The target was a DUF306 domain-containing protein from Acinetobacter, and the sequence used may be just one domain of it. The binding site spanned a hydrophobic helical stretch near its N-terminus, several short strands with the loops beside them, and a nonpolar patch toward the C-terminus. All structures and outcomes here were predicted by computer, and none came from an assay.

Target sequence: MIKQLLLASFGLALSMNTLAEIESKNTRFGTFEIKENPDTGAETAYFNKKMINPLIEGNNSLSLVGKYQIGGSDILLVQDNGGTGCPAELYFINISQTKVPVVSPRFGSCSDLIDVVANKDKIIVKMPVFLGIPEDPAMVKKLANKKVTYEYDGKVLKENGKLFKRSE

The starting binder, an 83-residue miniprotein with three helices: MKKRLEILYQKMKELYEDLKEFKKNGGGPYYSKKRYEIKRKKFKKLSRLYKKLEKLEKNDDKNSEEAEKLAQIIEELLEKFSQ

A script chose the swaps, and each variant was built on and compared with the working design, meaning the best one up to that point.

The first variant was L49F, in the binder's second helix, where leucine only grazed the target's Pro38, Asp39 and Thr40. It was a better predicted binder and became the working design. Phenylalanine rested against all of those residues and reached Gly41 too. A broad, flat ring probably suited this turn because proline and glycine leave a shallow surface that it can cover.

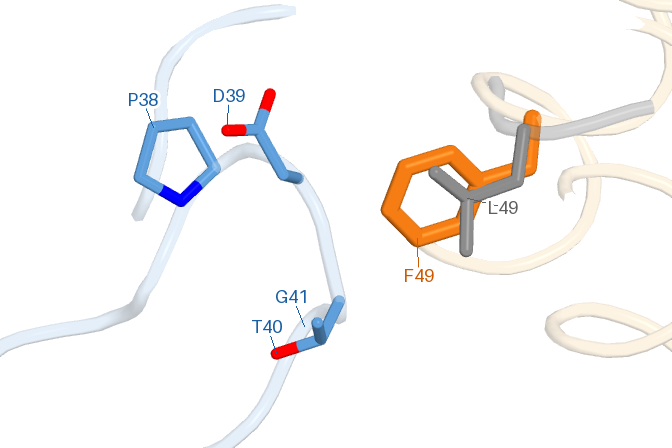
L49F beside the target's Pro38, Asp39, Thr40 and Gly41, with the old side chain in gray, the new one in orange and target residues in blue. Throughout, dashed lines are the polar contacts of just the one model drawn; the discussion ignores those that don't recur across predictions.

F49M exchanged that ring, which lay across the target's Pro38 to Gly41, for a flexible chain. The variant underperformed in silico and was dropped. Methionine kept only Thr40, and the binder's Tyr16 and Phe43 both lost the target's Phe10. Hydrophobicity alone was apparently not enough at position 49, and shape mattered as well.

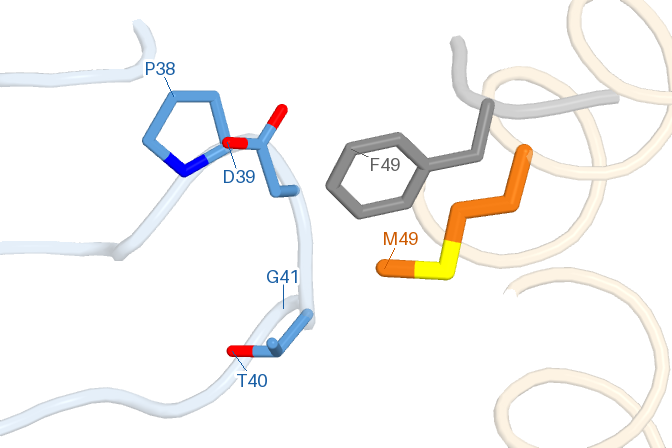
F49M with the target's Pro38 through Gly41.

F49Y added a hydroxyl to the same ring on the Pro38 to Gly41 turn. This was expected to reduce affinity sharply, so phenylalanine stayed. Tyrosine hydrogen-bonded to the target's Glu36 but kept only Gly41 from the turn, while the binder's Lys45 lost both its Glu36 salt bridge and its Gly41 contact. The hydroxyl may have drawn the ring off its seat and competed with lysine for the carboxylate.

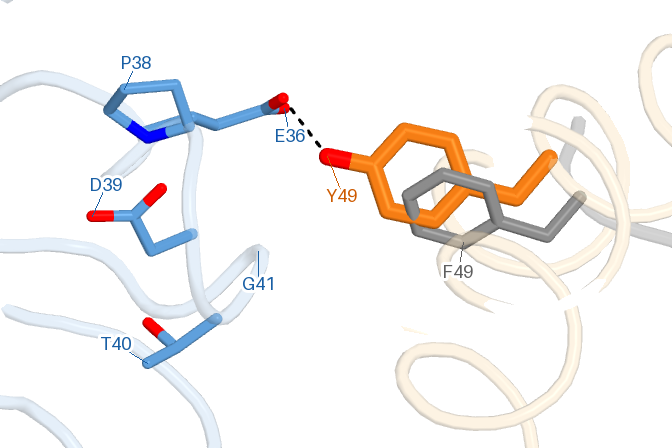
F49Y with the target's Glu36 and Pro38 through Gly41.

In the binder's third helix, I73V shortened a side chain that leaned against the target's Thr40. The prediction was essentially unchanged, and the swap was not kept. Valine still reached Thr40, suggesting that isoleucine's extra carbon contributed little.

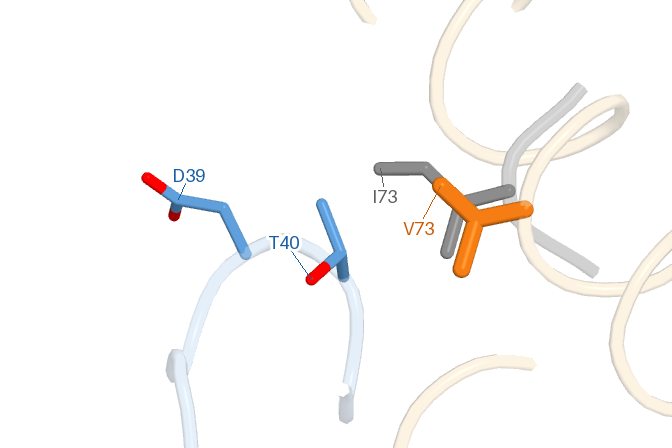
I73V near the target's Asp39 and Thr40.

Another variant paired I73V, again at the Thr40 contact, with F81L, where the binder's phenylalanine had hydrogen-bonded through its backbone to the target's Asn60. The pair was predicted to be harmless but no help, and was set aside. Val73 held Thr40, and Leu81 made a backbone hydrogen bond with the target's Thr84 instead. Since both bonds at position 81 used the main chain, the ring was probably dispensable.

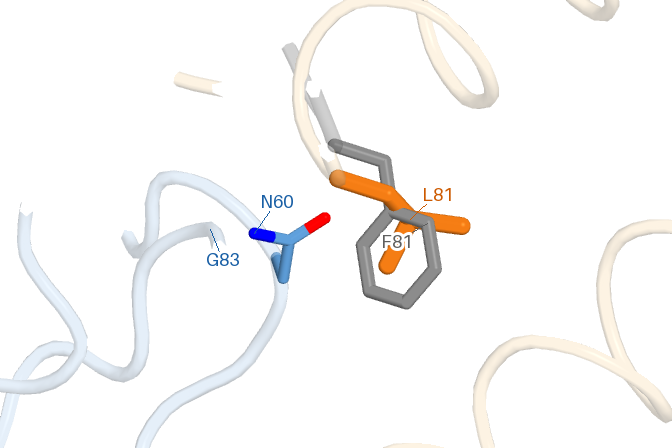
F81L near the target's Asn60 and Gly83.

Y30W fell in the loop between the binder's first two helices. Tyrosine there had touched the target's Pro134 and Val140 and hydrogen-bonded to the Pro134 backbone. The variant came out level in the prediction, and tyrosine remained. Tryptophan gave up Pro134 but lay against Phe130, Ile133 and Val140, plausibly an even trade.

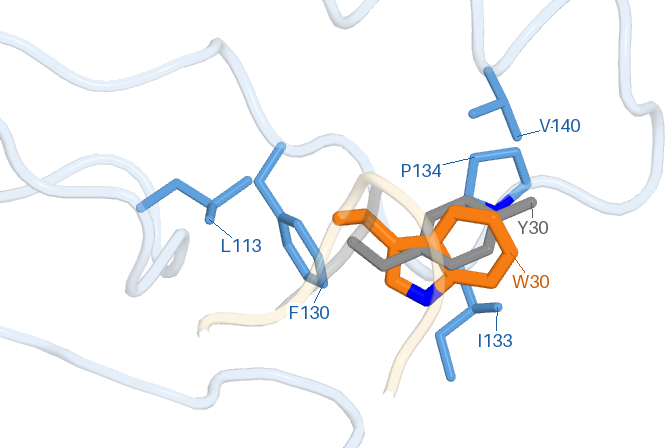
Y30W among the target's Leu113, Phe130, Ile133, Pro134 and Val140.

R35N replaced a second-helix arginine that had rested against the target's Pro87 and hydrogen-bonded to the backbone of Gly82 and Gly83. Predicted binding hardly moved, and arginine was retained. Asparagine bonded to the Pro87 backbone and to Asp112, and the whole binder shifted. Its Phe22 picked up the target's Thr84 and Pro87 while its Tyr9 and Tyr16 lost contacts with the N-terminal helix, so gains and losses may have cancelled.

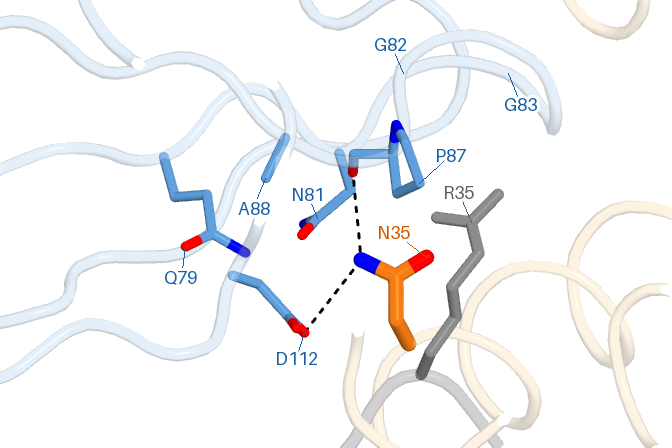
R35N with the target's Gln79, Asn81, Gly82, Gly83, Pro87, Ala88 and Asp112.

Y30Q removed the binder's aromatic ring from beside the target's Pro134 and Val140. It was neither a better nor a poorer predicted binder, and was not carried forward. Glutamine merely brushed the target around Asp112, Leu113 and Phe130. With both a larger ring and no ring tolerated, position 30 seemed to bear little of the load.

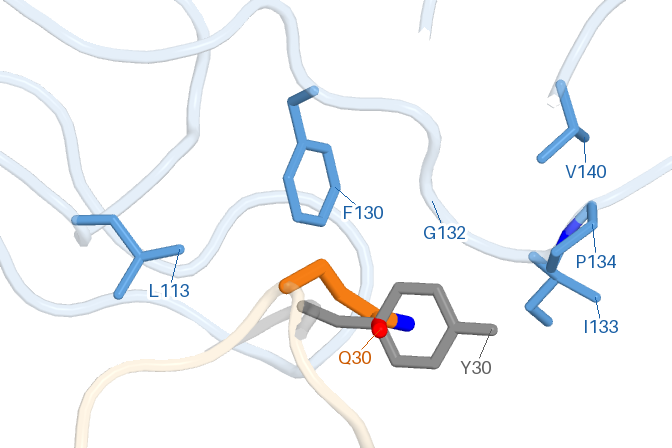
Y30Q with the target's Leu113, Phe130, Gly132, Ile133, Pro134 and Val140.

K45N changed a second-helix lysine that had formed salt bridges with the target's Glu36 and Glu43, lain along Glu36 and Gly41, and hydrogen-bonded to the Gly41 backbone. The variant came out far behind in the prediction and was discarded. Asparagine managed only a hydrogen bond to Glu36, and the binder's Phe49 slipped off Pro38. The binder's Lys41 picked up Glu43, evidently without making up the loss. This acidic spot likely needed lysine's reach and positive charge, although the swap could not separate the two.

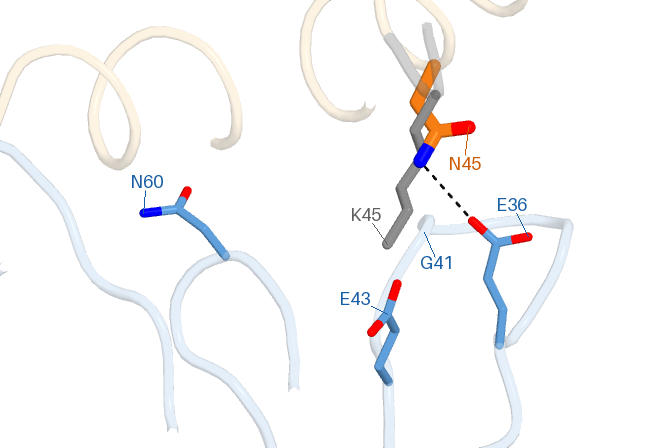
K45N with the target's Glu36, Gly41, Glu43 and Asn60.

Next, K41M was combined with F49Y. The binder's Lys41 had been only marginally in contact with the target's Glu21, whereas Phe49 covered the Pro38 to Gly41 turn. The result was a much poorer predicted binder, and neither swap was kept. Methionine just skimmed Leu19 and Glu21. Tyrosine again bonded to Glu36, and Lys45 again lost its salt bridge there. F49Y alone had produced a similarly large drop, so it was the likelier cause.

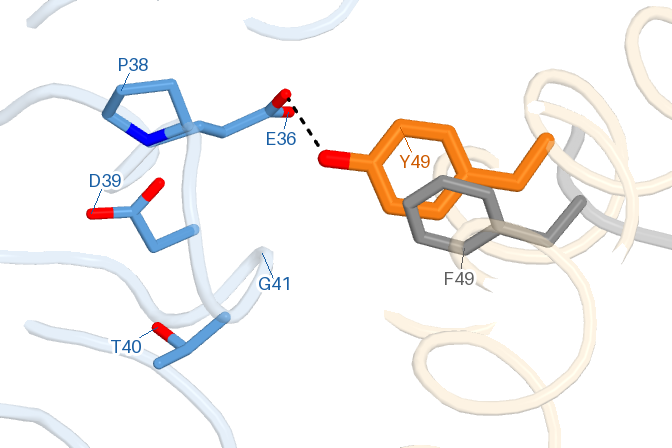
F49Y, from the variant with K41M, beside the target's Glu36 and Pro38 through Gly41.

Y31H was also tried with F49Y. The binder's loop residue Tyr31 had touched the target's Pro87 and hydrogen-bonded to the Thr84 backbone, while Phe49 sat on its usual turn. Together the swaps were predicted to be very harmful, leaving the working design as it was. Histidine contacted Pro87 and Phe130 without the Thr84 bond, Tyr49 once more turned to Glu36, and the binder shifted position. F49Y could account for the drop by itself, so the effect of histidine remained unclear.

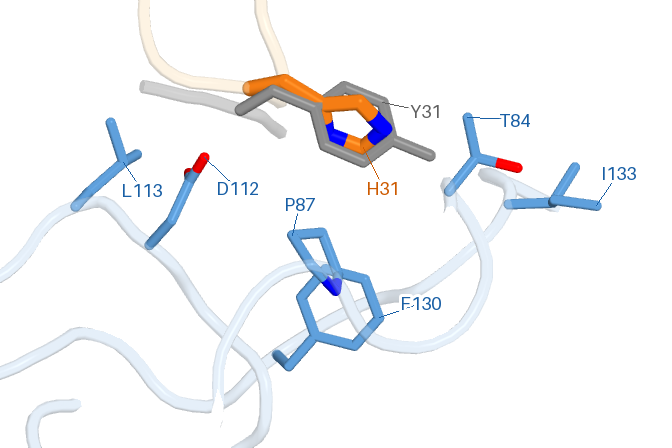
Y31H with the target's Thr84, Pro87, Asp112, Leu113, Phe130 and Ile133.

K13N and R35K came as a pair. In the binder's first helix, Lys13 had leaned on the target's Leu6, while Arg35 held the Gly82 and Gly83 backbone and touched Pro87. This variant underperformed badly in silico and was rejected. The binder could not be placed reliably, so there were no new contacts to explain the result. Asparagine is a weak helix former and lysine lacks arginine's spread of hydrogen-bond donors, but neither swap was tested alone, and R35N had shown that arginine could be replaced.

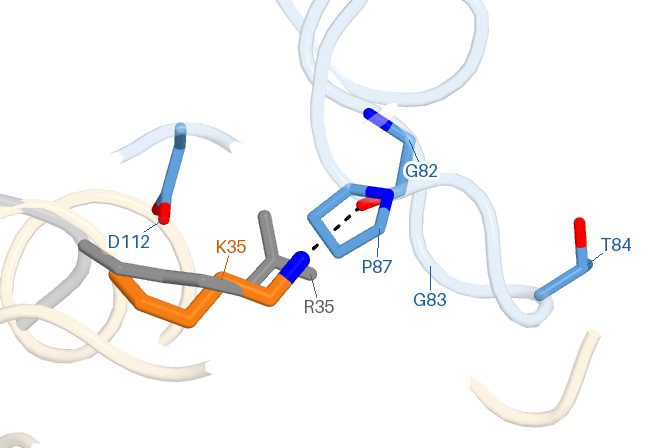
R35K with the target's Gly82, Gly83, Thr84, Pro87 and Asp112.

I38V and L77H were likewise made together. The binder's Ile38, in the second helix, had rested against the target's Asn81, and its Leu77, in the third, had only lightly touched Thr40 and Asn60. The pair was expected to enhance affinity, and both swaps entered the working design. Valine kept Asn81, while histidine hydrogen-bonded to the Thr40 backbone and settled against Gly41. The binder's Lys45 also regained a bond to the Asn60 backbone, and its Phe81 formed one with Thr84. A polar ring can plausibly satisfy an exposed backbone group in a way leucine cannot, but neither swap could be credited individually.

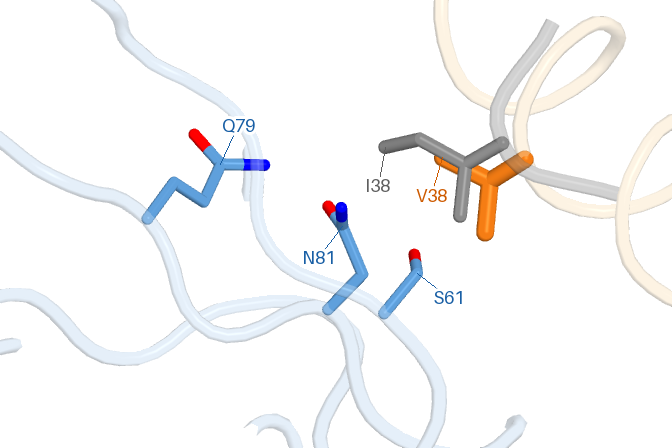
I38V near the target's Ser61, Gln79 and Asn81.

P29Y and R40A altered a binder loop proline that scarcely met the target's Leu113 and a second-helix arginine that by then had no consistent target contact. The variant finished about even in the prediction and was not adopted. Tyrosine reached the target's Lys141, and alanine made no steady contact. Both positions were probably too peripheral to matter much.

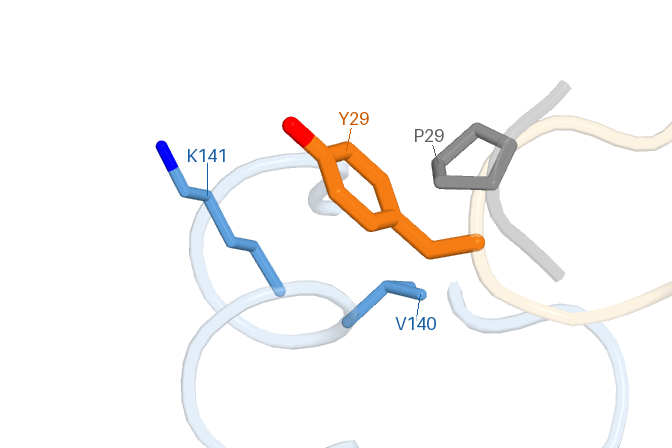
P29Y near the target's Val140 and Lys141.

L46I and Q83S changed a second-helix leucine with no lasting hold on the target and the binder's terminal glutamine, whose backbone bonded to that of the target's Gly85. They made no real difference to predicted binding and were left out. Isoleucine found no steady partner either, and serine kept the Gly85 bond, as might be expected of a main-chain interaction.

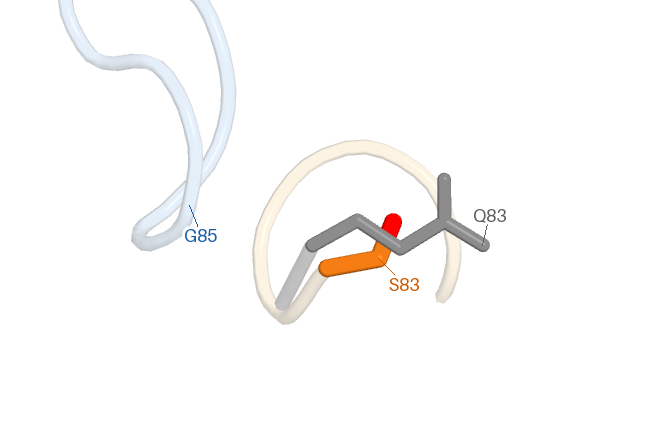
Q83S beside the target's Gly85.

The best design overall carried I38V, L49F and L77H. It was a far better predicted binder than the start, and its interface was modelled with confidence.

Final sequence: MKKRLEILYQKMKELYEDLKEFKKNGGGPYYSKKRYEVKRKKFKKLSRFYKKLEKLEKNDDKNSEEAEKLAQIIEEHLEKFSQ

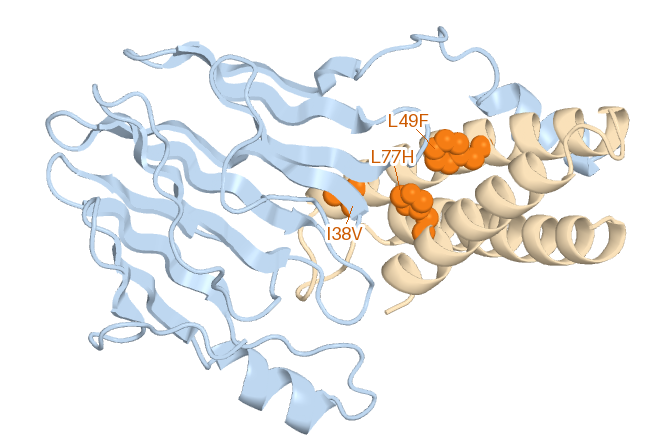
The whole final complex, with the target in pale blue, the binder in pale orange and side chains that differ from the start as orange spheres.

For this target, the predictions favored above all a close fit around its Glu36 to Glu43 stretch. That meant a flat, nonpolar phenylalanine at binder position 49 over the Pro38 to Gly41 turn, and a long, positive lysine at 45 between the two glutamates. Histidine at 77, bonding to the same turn, was favored in combination with valine at 38, and either isoleucine or valine served at 73.

Elsewhere, the modelled interface used the binder's Tyr16, Phe43 and Tyr50 against the target's hydrophobic N-terminal helix, and its Tyr31 and Arg35 around Pro87, though the aromatics among these were never tested singly. Binder positions 29, 30, 40, 46, 81 and 83 tolerated the swaps tried. The predictions argued against methionine and especially tyrosine at 49, a short neutral side chain at 45, and the combination of K13N with R35K.